Designing a minibinder for a bacterial response regulator

The target is a bacterial two-component system response regulator.

Target sequence: MPQSANILVIEDEEPMRVLLAAELADEGYDVVTAASGEEGLALFDAKRPDLVILDIKMAGIGGMKTLELMRERTLDVPVLLFTAYPEYKQDFNAWASDDYVVKSSDMAPLKEKIRFHLSARRNR

Starting binder sequence: QNFFHRLYMANTKKHKEKYPGATNKDAVDMQKKWAESEDFKKAFKKYPDDVEKLTEAFLKFLD

Predicted structure:
């Protein structure tokens, strides 16, 4: 009865992008992927997702600028940073993100954070 | 992590309440300047875990 949550994944590395899409689809989410910040913003504008997974380390405008531009559009969509570089927590640009997950082979922490932030929105 | 996000959201909300014509972009730009300022460093040192007090400091920075 509840509709599947729509997740936007913004990740420039194809193997990781494909892995994330598959893992999250297996959890029952509707997943849309983008290979760049620019593509991610276009998809975000076309259909507002319920949650965004955003890699900081990307070519082009990069993850931090993408996050900044998303917050200029709306404050209502949770954005989780997915990165190999935990030191970004001190950067002001990271304040705009709802949460932070360090990349690893274990996807359980990411899935837990997604459930938490989607549940928090639904139960308000 | 959650603390800074709560501060970010509170700052944006209060900025737009105080200045109804302000956009999200205006709030982002001003918070970025504030976060790098001596005003923020001083306020954070005094109130390192108090979103309301830090947001009050941000609003004074806007003046």
């Amino acid at each position: 009865m509840p509709q599947s949550a729509n997740i936007l994944v913004i990740e420039d590395e194809e193997p990781m992008r494909v892995l994330l899409a598959a893992e999250l689809a297996d959890e029952g989410y509707d997943v849309v992927t983008a290979a760049s910040g620019e593509e991610g913003l276009a998809l975000f504008d076309a259909k507002r997702p319920d949650l965004v997974i955003l890699d900081i380390k990307m070519a082009g405008i990069g993850g931090m600028k993408t996050l900044e531009l998303m917050r200029e559009r709306t404050l209502d969509v949770p954005v989780l940073l997915f990165t190999a570089y935990p030191e970004y927590k001190q950067d002001f640009n990271a304040w705009a993100s709802d949460d932070y997950v360090v990349k690893s082979s274990d996807m359980a922490p990411l899935k837990e954070k997604i459930r938490f932030h989607l549940s928090a929105r639904r139960n308000r | 992590q959650n603390f800074f996000h709560r501060l970010y959201m509170a700052n944006t909300k209060k900025h737009k309440e105080k200045y109804p014509g302000a956009t999200n972009k205006d709030a982002v730009d001003m918070q970025k300047k504030w976060a790098e300022s001596e005003d923020f460093k001083k306020a954070f040192k005094k109130y390192p875990d108090d979103v309301e007090k830090l947001t009050e400091a941000f609003l004074k920075f806007l003046d």

All structures and shifts in binding described here come from computation, and none has been measured.

1. What happens when the starting binder receives T12→I and F44→L? T12, in the binder's first helix, rests against L75 in a target loop, while F44, in the third helix, makes no lasting contact with the target. Predicted affinity rises, and this variant becomes the parent sequence. I12 still meets L75, L44 stays off the interface, and the binder's M9 gains contact with target R71. Isoleucine plausibly suits a leucine neighbor better than polar threonine does, but the changes come together, so neither can be given the credit.

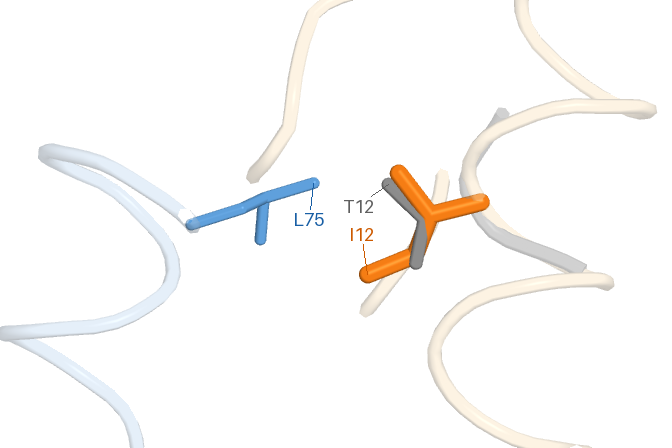
T12→I beside target L75, with the old side chain in gray, the new one in orange and the target's residues in blue. These views use one predicted model apiece and draw its polar contacts as dashes; the discussion ignores those that don't recur across predictions.

2. What does Y8→F do to the parent sequence? The tyrosine, in the binder's first helix, lies against the target's R71, F92, W95 and A96. This change is expected to reduce affinity, so it is not kept. Phenylalanine reaches the same residues, although the binder's M9 loses R71. The tyrosine hydroxyl may improve the fit at the polar edge of this patch, but the contacts do not clearly explain the difference.

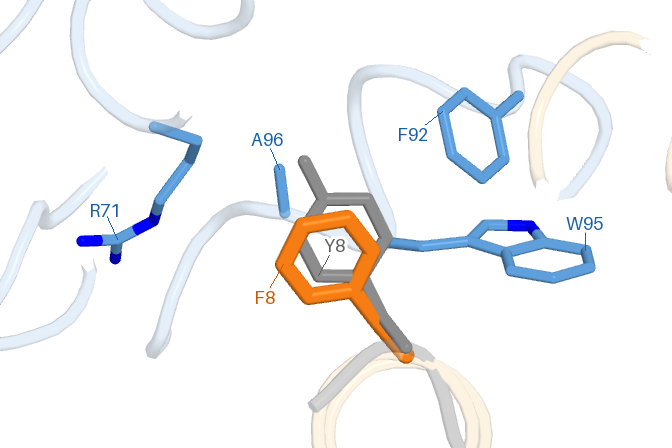
Y8→F with target R71, F92, W95 and A96.

3. How does K25→Y affect the interface? K25, in the binder's second helix, lies along E72 on a target helix and forms a salt bridge with it. Predicted affinity falls sharply, and the lysine stays. Tyrosine still touches E72, and the binder's V28 now does too, but the salt bridge is gone and binder M9 loses target R71. Contact with a neutral ring seems a poor substitute for a positive charge beside this glutamate.

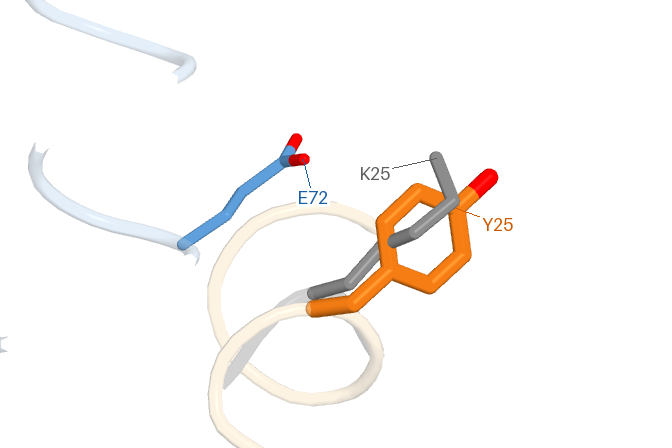
K25→Y beside target E72.

4. And what about K25→H, which puts a smaller, polar ring in place of the lysine paired with target E72? Again there is a large decrease in predicted affinity, and the parent sequence stands. Histidine hydrogen-bonds to E72, and the binder's N24 bonds to that residue's backbone, while binder Y8 loses target F92. Histidine is mostly uncharged at neutral pH, so the likely lesson is that these hydrogen bonds do not make up for the charge pair.

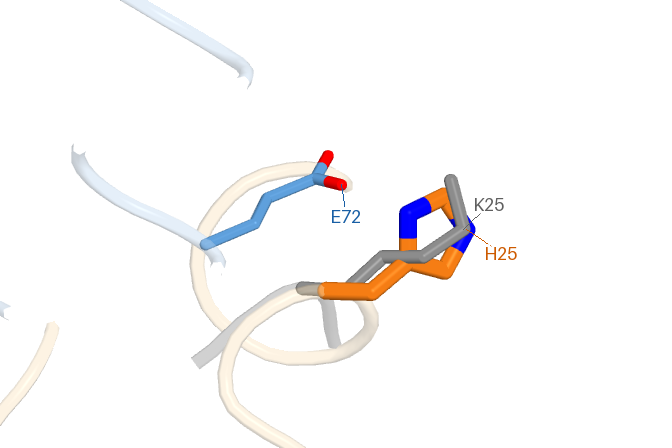
K25→H beside target E72.

5. What follows from combining Y8→R with K25→D? In the parent sequence, Y8 covers the target's R71, F92, W95 and A96, and K25 pairs with its E72. The combination is expected to reduce affinity greatly and is discarded. The binder can no longer be placed reliably on the target, so there are no new contacts to read. Arginine would bring a positive charge to a largely hydrophobic patch beside R71, and aspartate would face a negative glutamate. Either could be responsible.

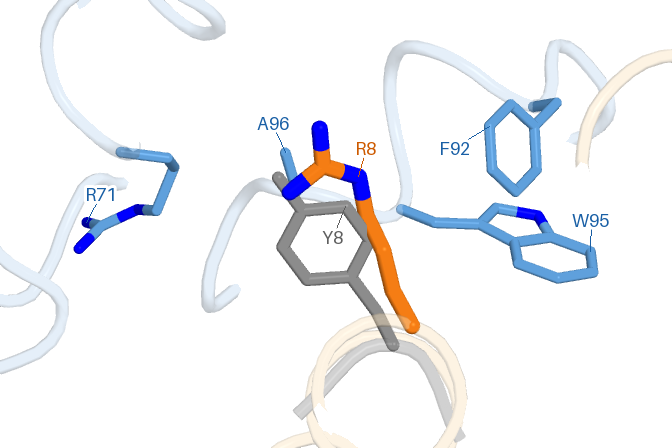
Y8→R with target R71, F92, W95 and A96.

6. How does the binder fare with K25→Q? This trades the lysine that forms a salt bridge to target E72 for a fairly long, neutral amide. Predicted affinity falls steeply, and the change is dropped. Glutamine touches the target's E68 and E72 and hydrogen-bonds to E68. Elsewhere, the binder's K32 loses a salt bridge to E68 and its M9 loses R71. As with histidine, a neutral hydrogen-bonding group appears insufficient on this acidic face.

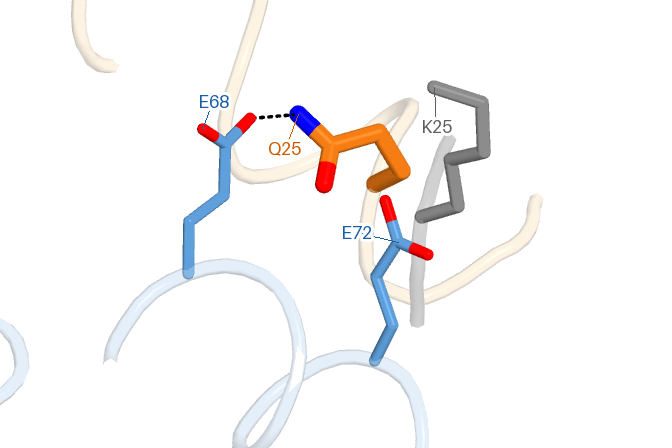
K25→Q with target E68 and E72.

7. What is the effect of H5→F? H5, in the binder's first helix, sits against the target loop residues S97 and D98, and hydrogen-bonds to D98 and to the backbone of W95 and S97. Predicted affinity decreases, so histidine is retained. Phenylalanine touches A96, S97 and D98 but forms none of those bonds, and the binder's L7, Y8 and M9 lose contact with W95, F92 and R71, respectively. The histidine's polar ring probably both satisfies the loop and helps position the helix.

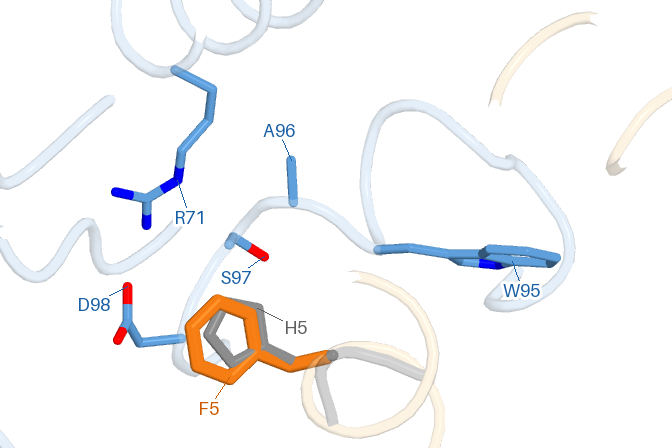
H5→F with target R71, W95, A96, S97 and D98.

8. What comes of pairing Y8→F with V28→K? Binder Y8 contacts the target's R71, F92, W95 and A96, whereas V28, in the second helix, only grazes E68 and F92. Predicted affinity drops a long way, and neither change is kept. K28 touches F92 and forms salt bridges with E68 and E72, but the binder's K25 and K32 lose their own bridges to those glutamates, and F8 misses R71. The loss exceeds that from Y8→F alone, suggesting that the extra lysine competes with its neighbors for the same partners.

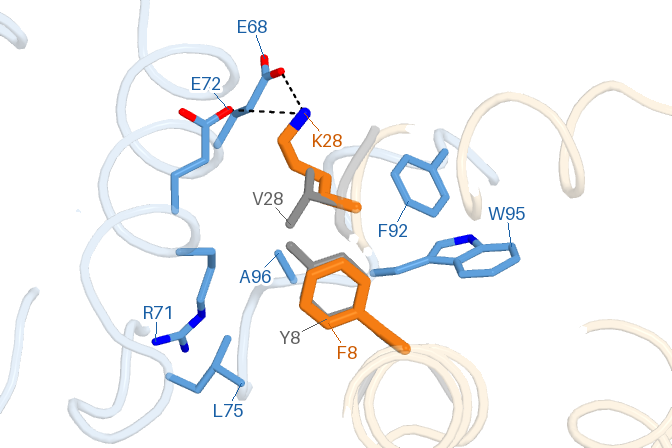
Y8→F and V28→K with target E68, R71, E72, L75, F92, W95 and A96.

9. What does L7→V change? The leucine, in the binder's first helix, leans on W95 in a target helix. Predicted affinity is essentially unchanged, and the parent sequence remains as it is. The shorter valine no longer holds contact with the target, binder A35 also loses W95, and the salt bridge from binder K25 to target E72 lapses. The leucine's contact therefore looks dispensable. The contacts do not explain why losing the bridge costs so little here, which cautions against treating it as the whole of K25's contribution.

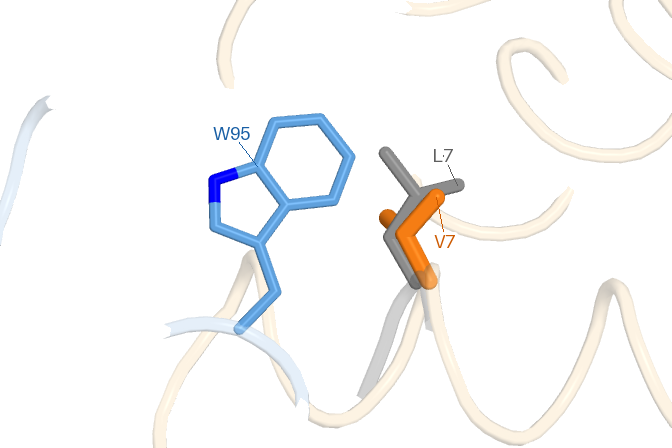
L7→V beside target W95.

10. Where do L7→P and Y8→R lead together? Both original binder residues touch target W95, and Y8 also reaches R71, F92 and A96. A large reduction in affinity is expected, and the variant is set aside. No dependable binding arrangement emerges. Proline lacks the backbone hydrogen-bond donor that a helix needs, and arginine replaces an aromatic ring with a charged group, so both are plausible causes, though their effects cannot be separated.

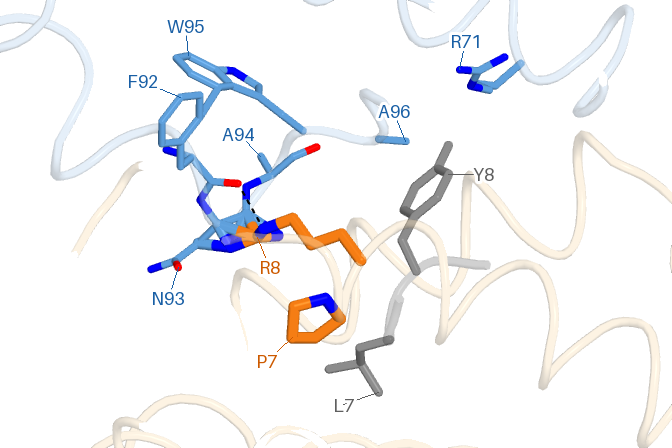
L7→P and Y8→R with target R71, F92, N93, A94, W95 and A96.

11. What happens with V28→I? The binder's valine makes only glancing contact with the target's E68 and F92. This change is expected to enhance affinity, and the variant becomes the parent sequence, carrying I12 and L44 along with I28. Isoleucine settles against target R71 and E72. Its extra carbon probably fills space beside the nonpolar stems of these charged side chains, without adding a rival charge as lysine does at this position.

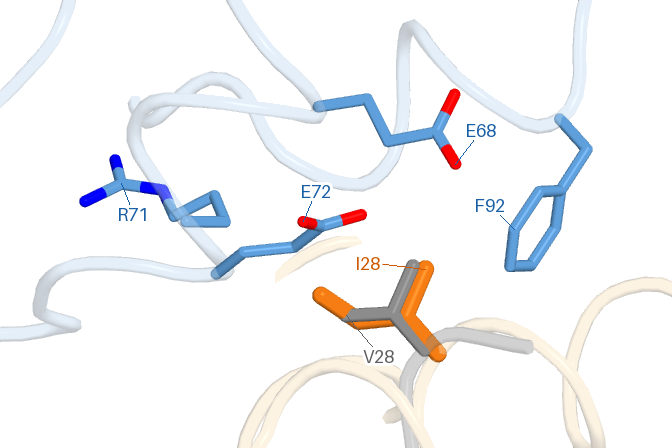
V28→I with target E68, R71, E72 and F92.

12. How does the new parent sequence respond to Y8→V? The binder's tyrosine spans target R71, F92, W95 and A96. Predicted affinity decreases greatly, so Y8 is kept. Valine reaches only W95, while binder H5 no longer rests against S97 and L7 loses W95. A small branched side chain apparently cannot fill the space of the ring, and the neighboring contacts loosen with it.

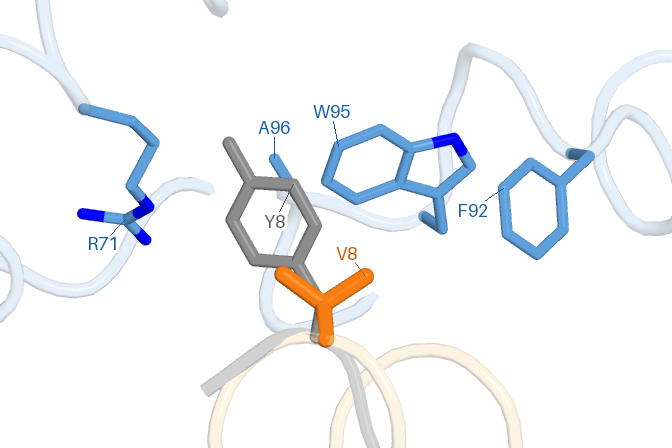
Y8→V with target R71, F92, W95 and A96.

13. What about L7→F, which swaps the binder leucine touching target W95 for an aromatic residue? Predicted affinity falls, and the change is not adopted. Phenylalanine still contacts W95, but the binder's Y8 loses R71 and its N24 loses L75. Since valine is tolerated here, the likely problem is bulk, with the ring nudging the binder away from contacts elsewhere.

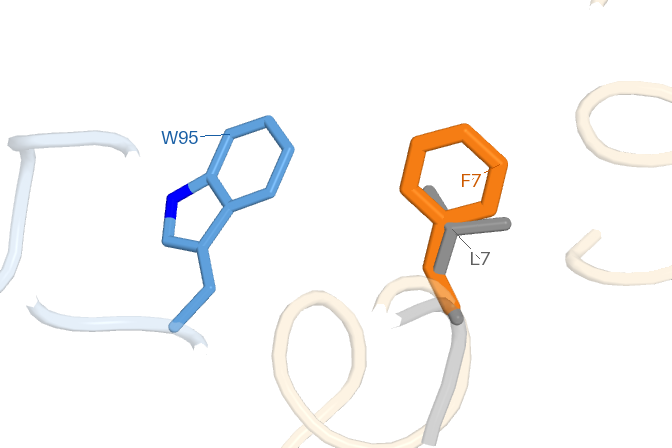
L7→F beside target W95.

14. What results from H5→T together with K25→N? Binder H5 hydrogen-bonds to target D98 and the backbone of W95 and S97, and K25 forms the salt bridge to E72. The pair is expected to reduce affinity substantially and is not carried forward. Threonine preserves the backbone bonds but loses D98, which the binder's Q1 now bonds to instead. Asparagine touches E72 without a charge pair, and binder N24 loses L75. The other replacements of K25 make asparagine a likely contributor, but threonine's share is unknown.

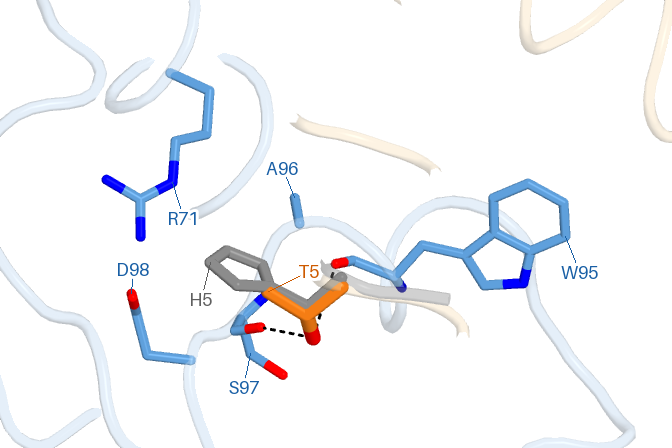
H5→T with target R71, W95, A96, S97 and D98.

15. What does H5→V do on its own? It puts a small hydrophobic residue where the binder's histidine hydrogen-bonds to target W95, S97 and D98. Predicted affinity decreases, leaving the parent sequence in place. Valine touches S97 and D98 but makes no hydrogen bonds to them. Binder N24 gains a bond to the E72 backbone and loses L75, and K25 loses its salt bridge. Together with the phenylalanine result, this suggests that the loop needs a polar partner more than nonpolar contact of either size.

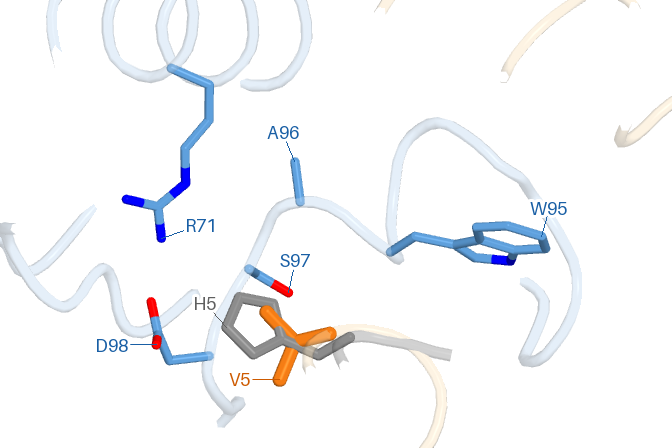
H5→V with target R71, W95, A96, S97 and D98.

16. How do N24→Q and K25→F work out in the binder's second helix? N24 hydrogen-bonds to the backbone of target R71 and touches E72 and L75, while K25 pairs with E72. Predicted affinity falls by a wide margin, and both changes are dropped. Q24 retains only L75, F25 meets E72 without a salt bridge, and binder M9 loses R71. Removing the lysine could account for the result, as it does with tyrosine, though the longer glutamine may also be poorly placed to bond to the backbone.

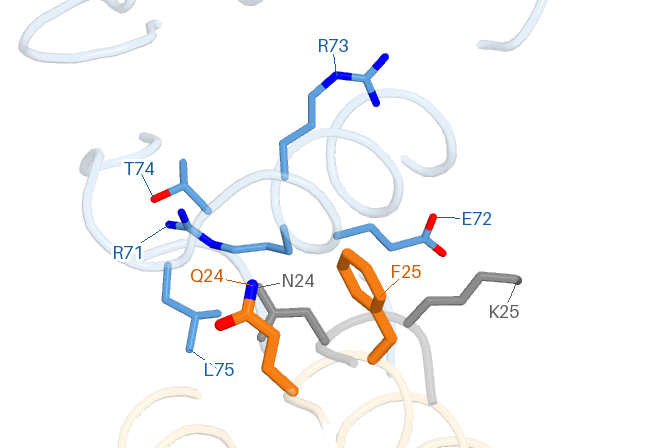
N24→Q and K25→F with target R71, E72, R73, T74 and L75.

17. What happens when L7→F is joined by D29→G? Binder L7 touches target W95, and D29, in the second helix, sits near the similarly negative E68. Affinity is expected to decrease, so the parent sequence is unchanged. F7 stays on W95 and G29 has no lasting target contact. The binder's K13 gains L75, but N24 loses it and K25 loses its salt bridge. The outcome resembles that of L7→F alone. Any relief from repulsion is not enough to compensate, perhaps because glycine also tends to destabilize a helix.

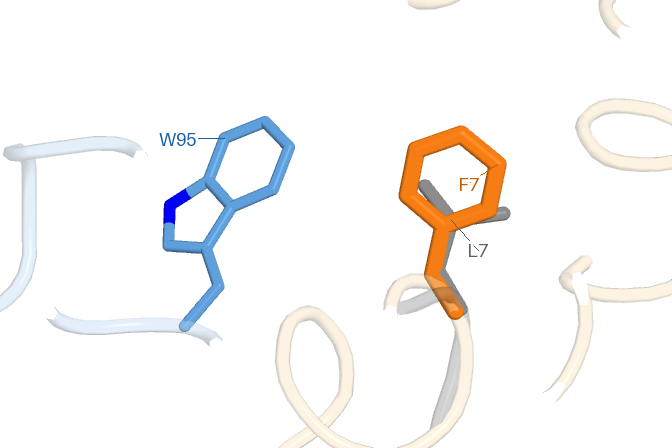
L7→F beside target W95.

18. What is the effect of N2→S combined with Y8→V? N2, near the start of the binder's first helix, has no persistent contact with the target, while Y8 lies against R71, F92, W95 and A96. Predicted affinity drops sharply, and the variant is not kept. The binder's position on the target becomes too uncertain to assign contacts. Y8→V causes a large predicted loss by itself and is the probable cause, while the role of the serine remains unresolved.

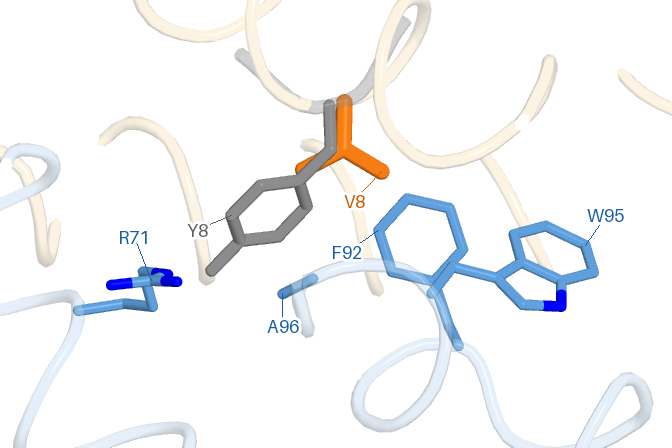
Y8→V with target R71, F92, W95 and A96.

The best design overall is variant 11, which carries T12→I, V28→I and F44→L. Its predicted affinity is far higher than that of the starting binder, and its interface is modelled with confidence.

Final binder sequence: QNFFHRLYMANIKKHKEKYPGATNKDAIDMQKKWAESEDFKKALKKYPDDVEKLTEAFLKFLD

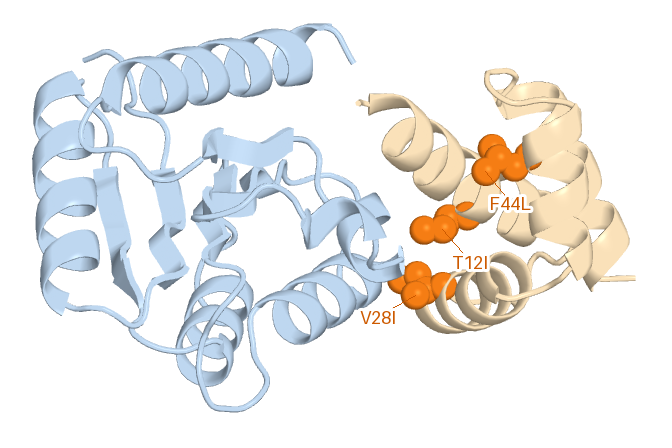
The whole final complex, with the target in pale blue, the binder in pale orange and the side chains that differ from the start as orange spheres.

What does this target want from a binder? The predictions favor an interface carried by binder positions 5, 8 and 25. Position 8 needs a large aromatic ring, preferably tyrosine, against the target's R71, F92, W95 and A96. Position 25 favors lysine facing E72, and position 5 favors histidine, which hydrogen-bonds to D98 and the nearby target backbone.

Around these, the predictions favor modest hydrophobic additions: isoleucine at 28 against target R71 and E72, and isoleucine at 12 against L75, although the latter is tested only alongside L44. Position 7 accepts leucine or valine. The binder's F4, Q31, K32, A35 and F40 also line the target's F92 and W95 patch, and M9 touches R71 and L75, but none of these is varied.

The predictions argue against shrinking Y8, replacing K25 with a neutral residue, putting a nonpolar side chain at 5 or placing a bulky ring at 7. With less certainty, because they appear only in combinations, they also disfavor arginine at 8, aspartate at 25, proline at 7 and an extra lysine at 28.